Student: The target here is a phage tail protein of bacterial origin, and the stretch shown may be only one domain of it.
Target sequence: MGVIGTFGTLPFVCSSAFVLTFDGLSRELSVRWAQHDVIGAKPVMEYIGPDLASISMTIRFDSTLGLAPLLGLKKLKGMLEDGTARALIIGGEYFGRFIMESVSEERRHHTGFGVCQVAEAKISLKECGGTSLWHELQSLL
Starting binder, a 91-residue minibinder: SEYLIKFIMNMIVVMQEIKKEPVEDPRKMALDNARMFYEIFKEKIKDEKERERLRKIYEKLRRIAKKLKPEEITDKRLKELMKELREVLNQ

Co-folded model of the target and the binder:
């Protein structure tokens, strides 16, 4: 069973069993520290704040769900090349704005007549910081 | 009503994405996304009253999406739209 998501305006399917855990999606959170050298002593660490999240996942374009497989792959490559941050929504949950760092096509599935029915790709995303309209709109509620 | 708010917010996010990145058929894109989110949240909502509110929000979002013009999507218009949809949440 799959979960439907979007990246920008591009819909896709991913595994619902692993969307927020470990097999179909991984999310890495980290924080930043600055090291300050001290003459004759160990360095002092200063906590700066949270760092940008990273997401890695395998997504799928399935023609039986109205998702054009080859068009989906073409759009992913275009998104990688233009470097634009886009909204990520998976299963109705907003994850934030991300840039695509990499994409690799993993597999395609065809009918017995060679028509592409499903395409799969592994994508890596990095959170793009800054104030978003989403936060402004949420504050109005 | 957590899901009703998420539905509305997701659709506003989609409209912002359509504004930022030209698409060949923005009305179809908005309609397809509205249907997708509606089906997702319909499966999550069990209360009959909340399901009816979800359907009313979906019908309003469909009417907006059918008339969508990307050049008219501004941050101000999206804030106005959020306020209009908030009235449906309070019904």
């Amino acid at each position: 069973m799959g979960v439907i998501g979007t990246f920008g305006t591009l819909p896709f399917v991913c595994s619902s069993a692993f969307v927020l855990t470990f097999d179909g999606l991984s999310r890495e959170l980290s924080v930043r520290w600055a090291q300050h050298d001290v003459i004759g002593a160990k360095p002092v660490m200063e906590y700066i704040g949270p760092d940008l999240a990273s997401i890695s996942m395998t997504i799928r374009f399935d023609s039986t769900l109205g998702l054009a497989p080859l068009l989906g792959l073409k759009k992913l490559k275009g998104m990688l090349e233009d470097g634009t941050a886009r909204a990520l929504i998976i299963g109705g949950e907003y994850f934030g704005r991300f840039i695509m760092e990499s994409v690799s096509e993993e597999r395609r599935h065809h009918t017995g007549f060679g028509v592409c029915q499903v395409a799969e790709a592994k994508i890596s995303l990095k959170e793009c910081g800054g104030t978003s309209l989403w936060h402004e709109l949420q504050s109005l509620l | 009503s957590e899901y009703l708010i998420k539905f509305i917010m997701n659709m506003i996010v989609v409209m912002q994405e359509i504004k930022k990145e030209p698409v060949e058929d923005p009305r179809k894109m908005a309609l397809d996304n509205a249907r997708m989110f509606y089906e997702i949240f319909k499966e999550k909502i069990k209360d009959e009253k909340e399901r009816e509110r979800l359907r009313k929000i979906y019908e309003k979002l469909r009417r907006i999406a059918k008339k969508l013009k990307p050049e008219e999507i501004t941050d101000k218009r999206l804030k106005e739209l959020m306020k209009e949809l908030r009235e449906v949440l309070n019904q």
Which part of the target does the binder sit against?

Tutor: Two surfaces that lie side by side. One is the helix near the target's C-terminus, with Leu133, Trp134, Glu136, Leu137 and Leu140, followed by Leu141. It is mostly greasy, with an acid at Glu136. The other is built from strands and loops: Ile4, Gly8, Thr9, Pro11, Arg86, Ala87, Ile89, Gly91, Gly92, Glu93, Tyr94 and Arg97. Binder helix 1 runs along both, helix 2 covers the strands and loops, and helix 4 lies by the C-terminal helix. Every structure and every binding effect discussed here is computed, not measured, so whether any design really binds is unknown.

Student: The first design makes three replacements in the binder, M9F + E21R + F41W. Met9 and Phe41 sit on helices 1 and 2, and Glu21 is in the loop after helix 1. What happens?

Tutor: The trio is predicted to destabilize the complex strongly, so the starting design stays the current lead. Met9 touches the target's Trp134, Leu137, Gln138 and Leu141; Phe9 keeps the first two, gains Tyr94 and loses the others. Glu21 forms a salt bridge with the target's Arg86, whereas Arg21 places like charge there, though it pairs with Asp82 instead. Trp41 still touches Gly92, as Phe41 does. The repulsion at Arg86 may contribute, but the three effects can't be separated.

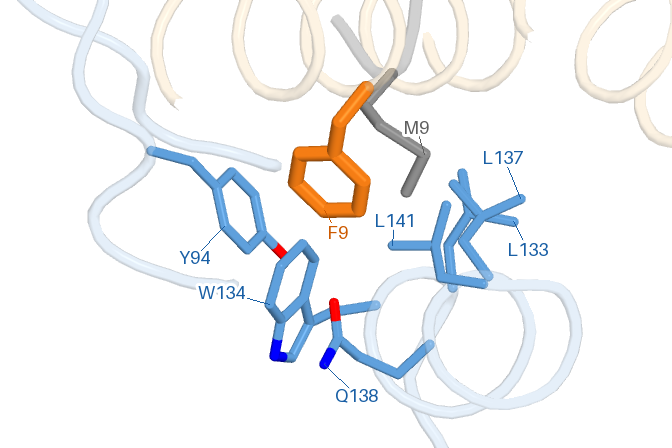
M9F in close-up, with the old side chain gray, the new one orange and target residues including Trp134, Leu137 and Leu141 blue. Each close-up shows one of several predicted models, with close polar atoms joined by dashes; some don't hold up in repeat predictions, and the text doesn't count them.

Student: Next is K79R, on binder helix 4. Does swapping one positive side chain for another matter?

Tutor: Computed binding stays about level, and the replacement is not carried forward. Lys79 makes a salt bridge with the target's Glu136 and also touches Leu140. Arg79 keeps the salt bridge but loses the Leu140 contact, which suggests that this contact adds little.

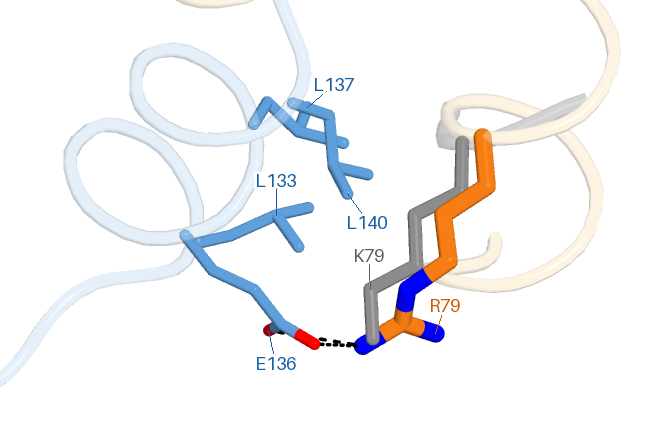
K79R in close-up, with the target's Leu133, Glu136, Leu137 and Leu140.

Student: One position earlier on helix 4 is Leu78. What does L78R do?

Tutor: Computed binding goes down, and the current lead is unchanged. Leu78 rests against the target's Leu133, greasy against greasy. Arg78 has no steady contact with the target, and the whole binder shifts in its pose; Met9, for one, loses Gln138 and Leu141. A likely reason is that a charged side chain is a poor partner for Leu133.

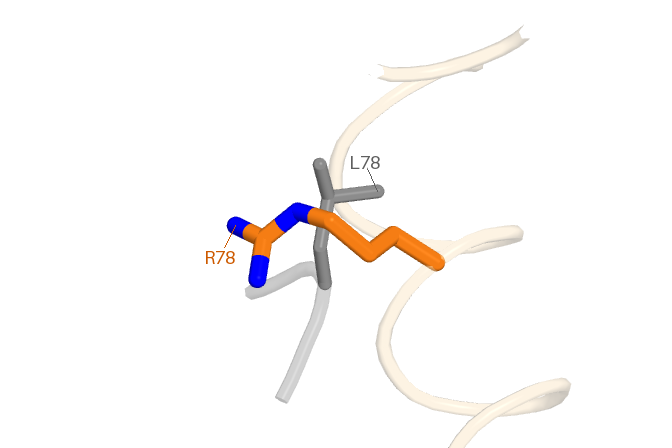
L78R in close-up, with the old binder laid onto the new pose; no target residue is close enough to be drawn.

Student: Now to the start of helix 1, with I5M. How does the binder fare?

Tutor: It is predicted to be neither more nor less stable in any clear way, so Ile5 stays. Both side chains touch the target's Leu141. Both are also nonpolar, which probably explains why the exchange is neutral.

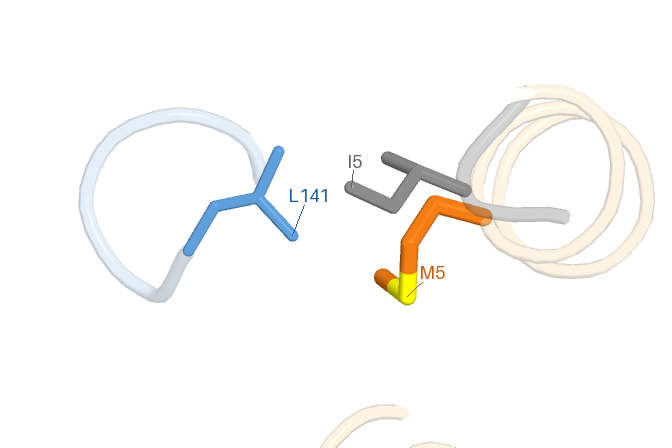
I5M in close-up, with the target's Leu141.

Student: Further along helix 1, Gln16 faces the target's Leu133. What about Q16R?

Tutor: This one is predicted to stabilize the complex, and Arg16 enters the current lead. Arg16 keeps the contact with Leu133 but comes near the target's Arg97, a like charge that should not help by itself. Elsewhere, Val23 gains Thr9, while Met9 loses Leu141, Val13 loses Ile89 and Asp75 loses Leu133. The listed contacts don't explain the gain.

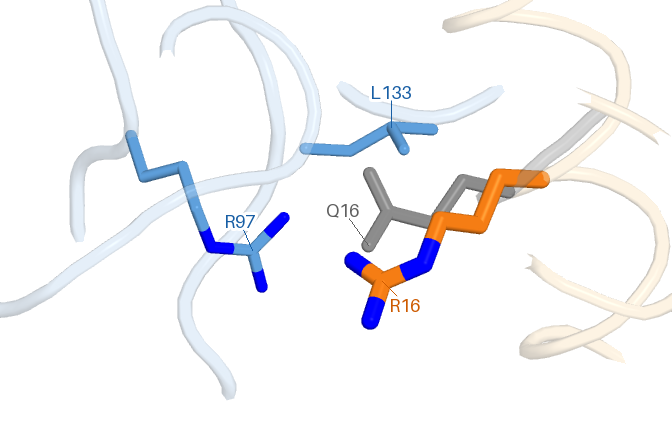
Q16R in close-up, with the target's Leu133 and Arg97.

Student: With Arg16 in place, the next design combines N33L + F37H on helix 2 with M82F on helix 4. What is the result?

Tutor: Computed binding goes up again, and all three replacements join the current lead. Asn33 only grazes the target's Thr6, while Leu33 makes a fuller contact with Thr9. His37 still touches Ile89, as Phe37 does, and Phe82 keeps Met82's contacts with Leu137, Leu140 and Leu141. Lys6 loses its contact with Glu93. The added contact from Leu33 may help, but nothing here isolates it from the other two changes.

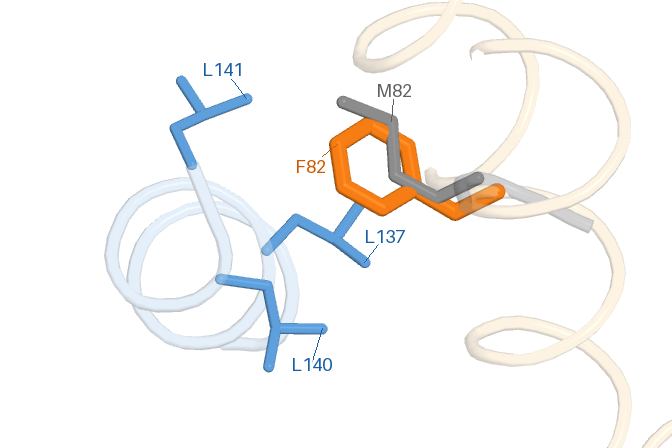
M82F in close-up, with the target's Leu137, Leu140 and Leu141.

Student: Both chains have an Arg86. In the binder's, on helix 4, the replacement is R86D. What does it do?

Tutor: It is predicted to destabilize the complex, so the binder keeps its arginine. That arginine hydrogen-bonds to the backbone of the target's Leu140 and lies against Leu141. Asp86 makes no steady contact with the target. The shorter, acidic side chain probably can't replace the lost contact with Leu141.

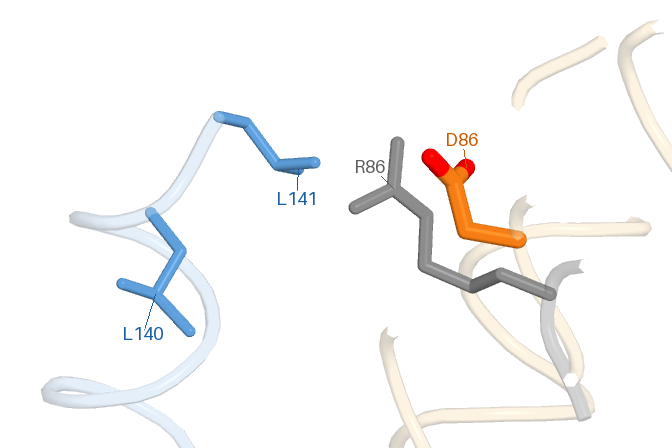
R86D in close-up, with the target's Leu140 and Leu141.

Student: Back at position 79 of the binder, K79L removes the charge altogether. Does that change the prediction?

Tutor: Hardly: computed binding is about the same, and Lys79 remains. In the current lead it touches the target's Glu136 and Leu140 and makes a salt bridge with Glu136. Leu79 gives up the salt bridge and only brushes Leu133, Glu136, Leu137 and Leu140. The salt bridge therefore seems to count for little in the prediction.

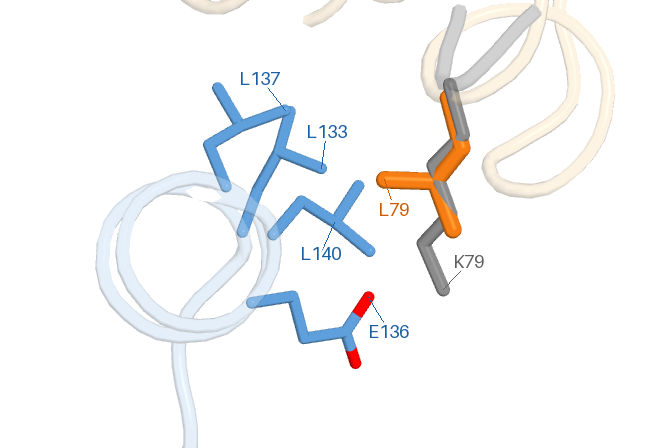
K79L in close-up, with the target's Leu133, Glu136, Leu137 and Leu140.

Student: K79R was tried on the starting design. What does it do on the current lead?

Tutor: Again there is no clear change, and Lys79 is retained. Arg79 preserves the salt bridge with the target's Glu136 but drops the contact with Leu140, while Val13 gains one with Tyr94. The position looks just as tolerant in this background.

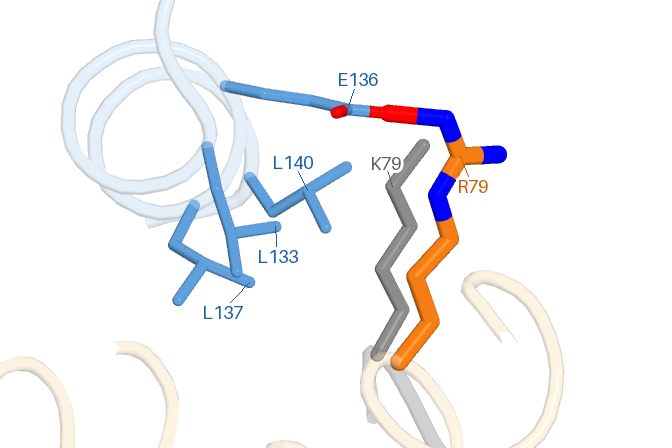
K79R on the updated binder, with the target's Leu133, Glu136, Leu137 and Leu140.

Student: On helix 2, Phe41 lies against the target's Gly92. What does the added hydroxyl in F41Y do?

Tutor: Computed binding barely moves, so Phe41 stays. Tyr41 keeps the contact with Gly92 and adds a hydrogen bond to that residue's backbone. The ring is common to both, and the extra bond apparently brings no clear net gain.

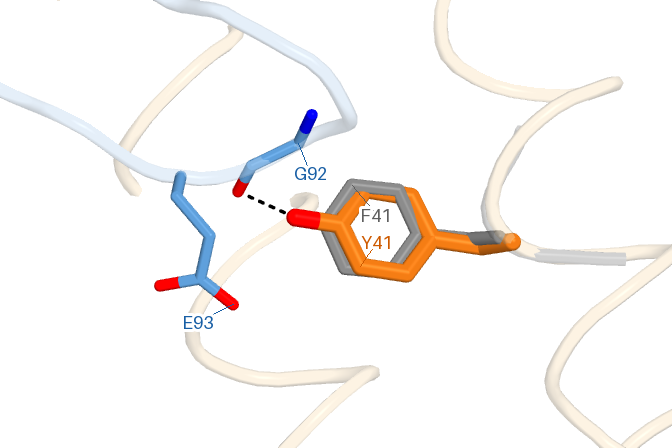
F41Y in close-up, with the target's Gly92 and Glu93.

Student: I12V trims one carbon from a helix 1 side chain facing the target's Leu137. What follows?

Tutor: The complex is predicted to be about as stable as before, and the current lead keeps Ile12. Val12 still reaches Leu137. Elsewhere, Met29 gains Pro11 and Lys83 gains Leu140. The side chain stays nonpolar and similar in size, which probably accounts for the small effect.

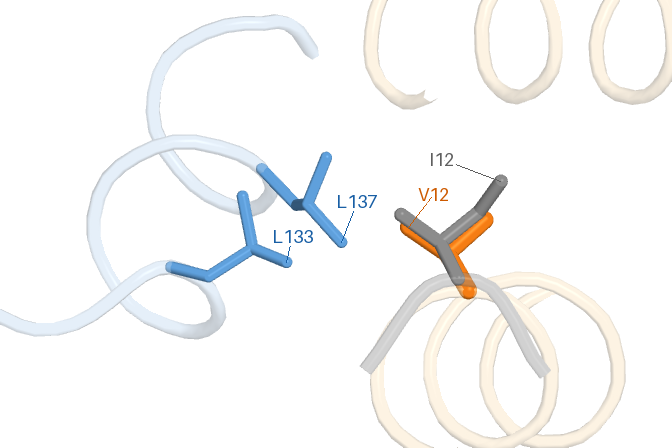
I12V in close-up, with the target's Leu133 and Leu137.

Student: What about a branched side chain at position 79, in K79I?

Tutor: No clear shift in computed binding, and Lys79 is kept. Ile79 still touches the target's Glu136 but loses both the salt bridge and Leu140. Val13 gains Tyr94, and Glu17 gains the target's Arg86. As with leucine, losing the charge seems to cost little here.

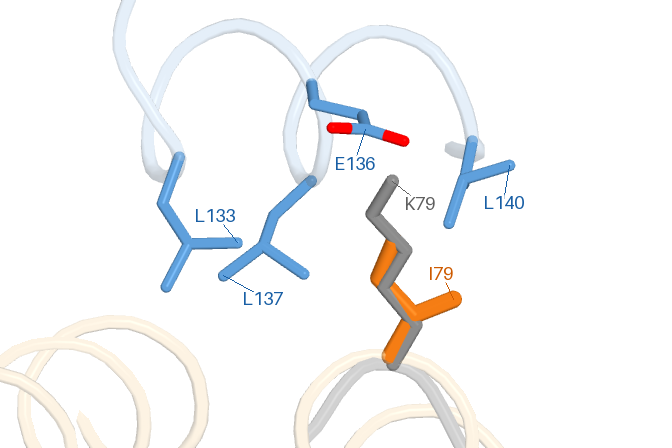
K79I in close-up, with the target's Leu133, Glu136, Leu137 and Leu140.

Student: The next design takes three replacements at once: I5F + V13Y on helix 1 and R86I on helix 4. How does it compare with the current lead?

Tutor: It is predicted to destabilize the complex by a large margin, and none of the three is kept. Phe5 swaps Ile5's contact with the target's Leu141 for one with Trp134. Tyr13 keeps Val13's contact with Trp134 and adds Tyr94 and Leu133. Ile86 has no steady contact, so the binder's grip on Leu140 and Leu141 from that position is gone. Lys79 also loses its salt bridge with Glu136. The loss at position 86 may matter, as it does with R86D, but the three changes can't be told apart.

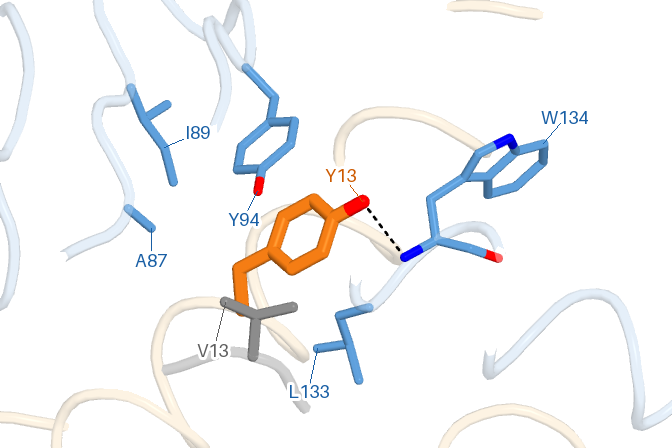
V13Y in close-up, with the target's Ala87, Ile89, Tyr94, Leu133 and Trp134.

Student: Met36 on helix 2 touches the target's Pro11 and Leu65. What does M36I do?

Tutor: Computed binding remains level, and Met36 stays. Ile36 holds on to Pro11 but loses Leu65. Meanwhile Lys6 regains Glu93, and His37 gains a hydrogen bond to Thr6. These gains may offset the loss, and the side chain remains nonpolar.

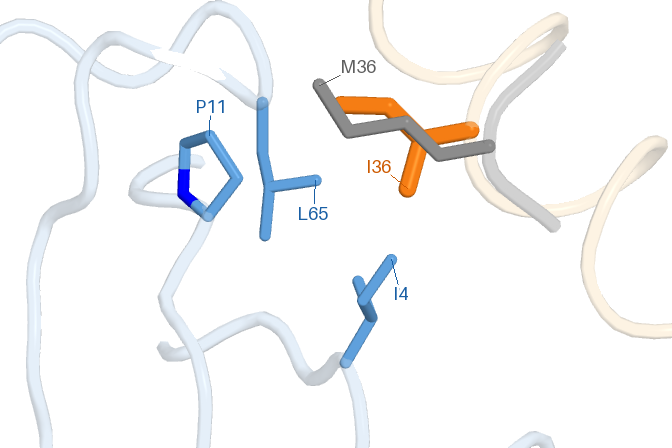
M36I in close-up, with the target's Ile4, Pro11 and Leu65.

Student: L78R put a charge beside the target's Leu133. What does L78I do there?

Tutor: It is predicted to leave stability about where it was, so Leu78 is retained. In the current lead Leu78 only skims Leu133, and Ile78 makes a fuller contact. Lys79, though, loses its contact with Glu136. The position appears to accept either nonpolar side chain.

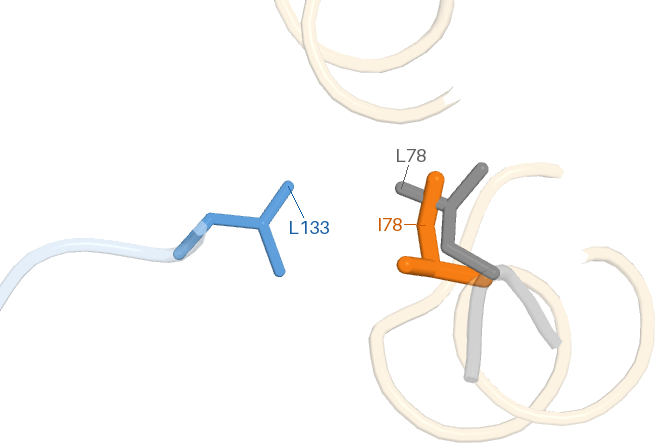
L78I in close-up, with the target's Leu133.

Student: E21A takes away the loop residue that pairs with the target's Arg86. What does that cost?

Tutor: Nothing clear: computed binding is about the same, and Glu21 stays in the current lead. Ala21 loses the salt bridge and just meets Thr9. Glu17 gains a contact with the target's Arg86, and this second acid nearby may soften the loss.

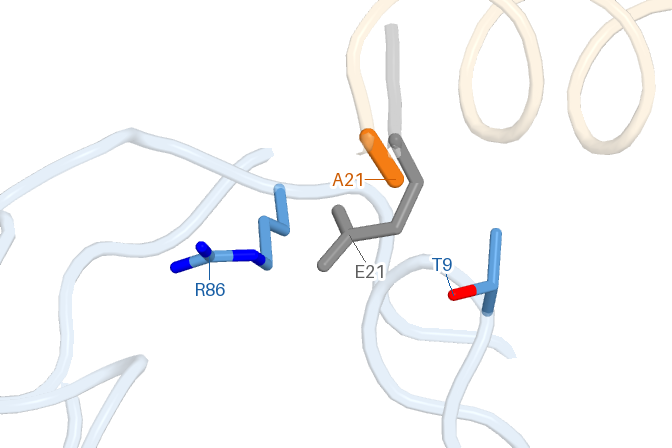
E21A in close-up, with the target's Thr9 and Arg86.

Student: Another triple is M9I + E17Q on helix 1 with R86L on helix 4. What is its outcome?

Tutor: Taken together, the three leave computed binding roughly unchanged, and none is carried forward. Ile9 keeps Met9's contacts with the target's Trp134, Leu137 and Gln138. Gln17 still touches Gly8 and Ala87 and hydrogen-bonds to the backbone of Ala87, but loses Glu17's salt bridge with Arg97. Leu86 loses the hydrogen bond to Leu140 yet still touches Leu141. Most of the nonpolar contact survives, which may be why the set is tolerated, though individual effects could cancel.

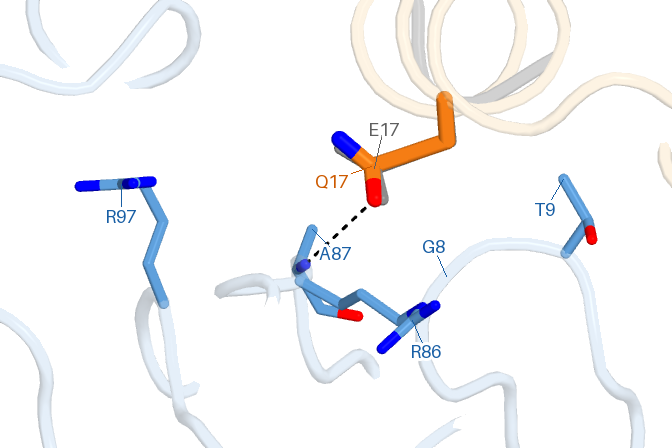
E17Q in close-up, with the target's Gly8, Thr9, Arg86, Ala87 and Arg97.

Student: So which design stands as the overall best, and how does it compare with the start?

Tutor: The current lead with Q16R + N33L + F37H + M82F. It is predicted to stabilize the complex far more than the starting design does, and its modelled interface is confident.
Best design: SEYLIKFIMNMIVVMREIKKEPVEDPRKMALDLARMHYEIFKEKIKDEKERERLRKIYEKLRRIAKKLKPEEITDKRLKELFKELREVLNQ

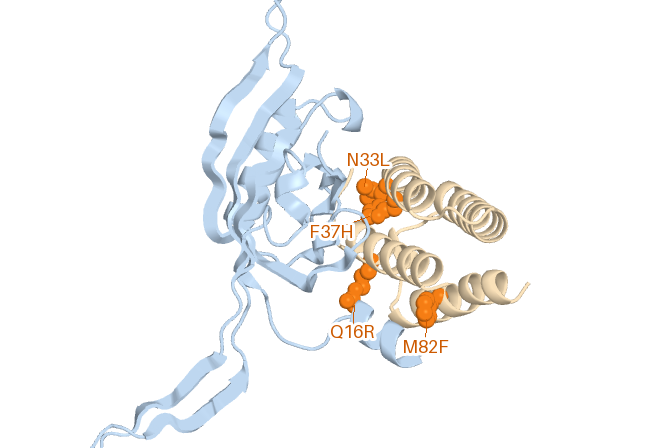
The whole final complex, with the target pale blue, the binder pale orange and the side chains that differ from the start as orange spheres.

Student: What does this target want from a binder?

Tutor: Above all, the predictions favor nonpolar side chains against the C-terminal helix. Binder positions 5, 9, 12, 78 and 82 face Leu133, Trp134, Leu137, Leu140 and Leu141. Ile or Met suits position 5, Ile or Val position 12, and Leu or Ile position 78, where Arg is unfavorable. Met9 is a safe choice; Ile9 is tolerated within a triple. Phe82 belongs to a favorable triple, so its own share is unknown.

Position 86 needs a side chain that reaches Leu141. Arg does so, and Leu does too within a tolerated triple. Asp loses the contact and is predicted to weaken binding; Ile also loses it, in a triple that fares far worse.

Against the strands and loops, helix 2 does well with Met or Ile at 36 and Phe or Tyr at 41. Leu33 and His37 come with the same favorable triple as Phe82, so their separate worth is open. Arg16 is the one single replacement predicted to help, for reasons the contacts leave unclear.

Charge pairs look less decisive. Lys79 can become Arg, Leu or Ile, and Glu21 can become Ala, with no clear change. Gln17 is tolerated too, but only as part of a triple. It still seems prudent to avoid Arg at 21, beside the target's own Arg86, and aromatic side chains at 5, 9 and 13. Those cautions rest on triples that fare far worse, so none of them is proven singly.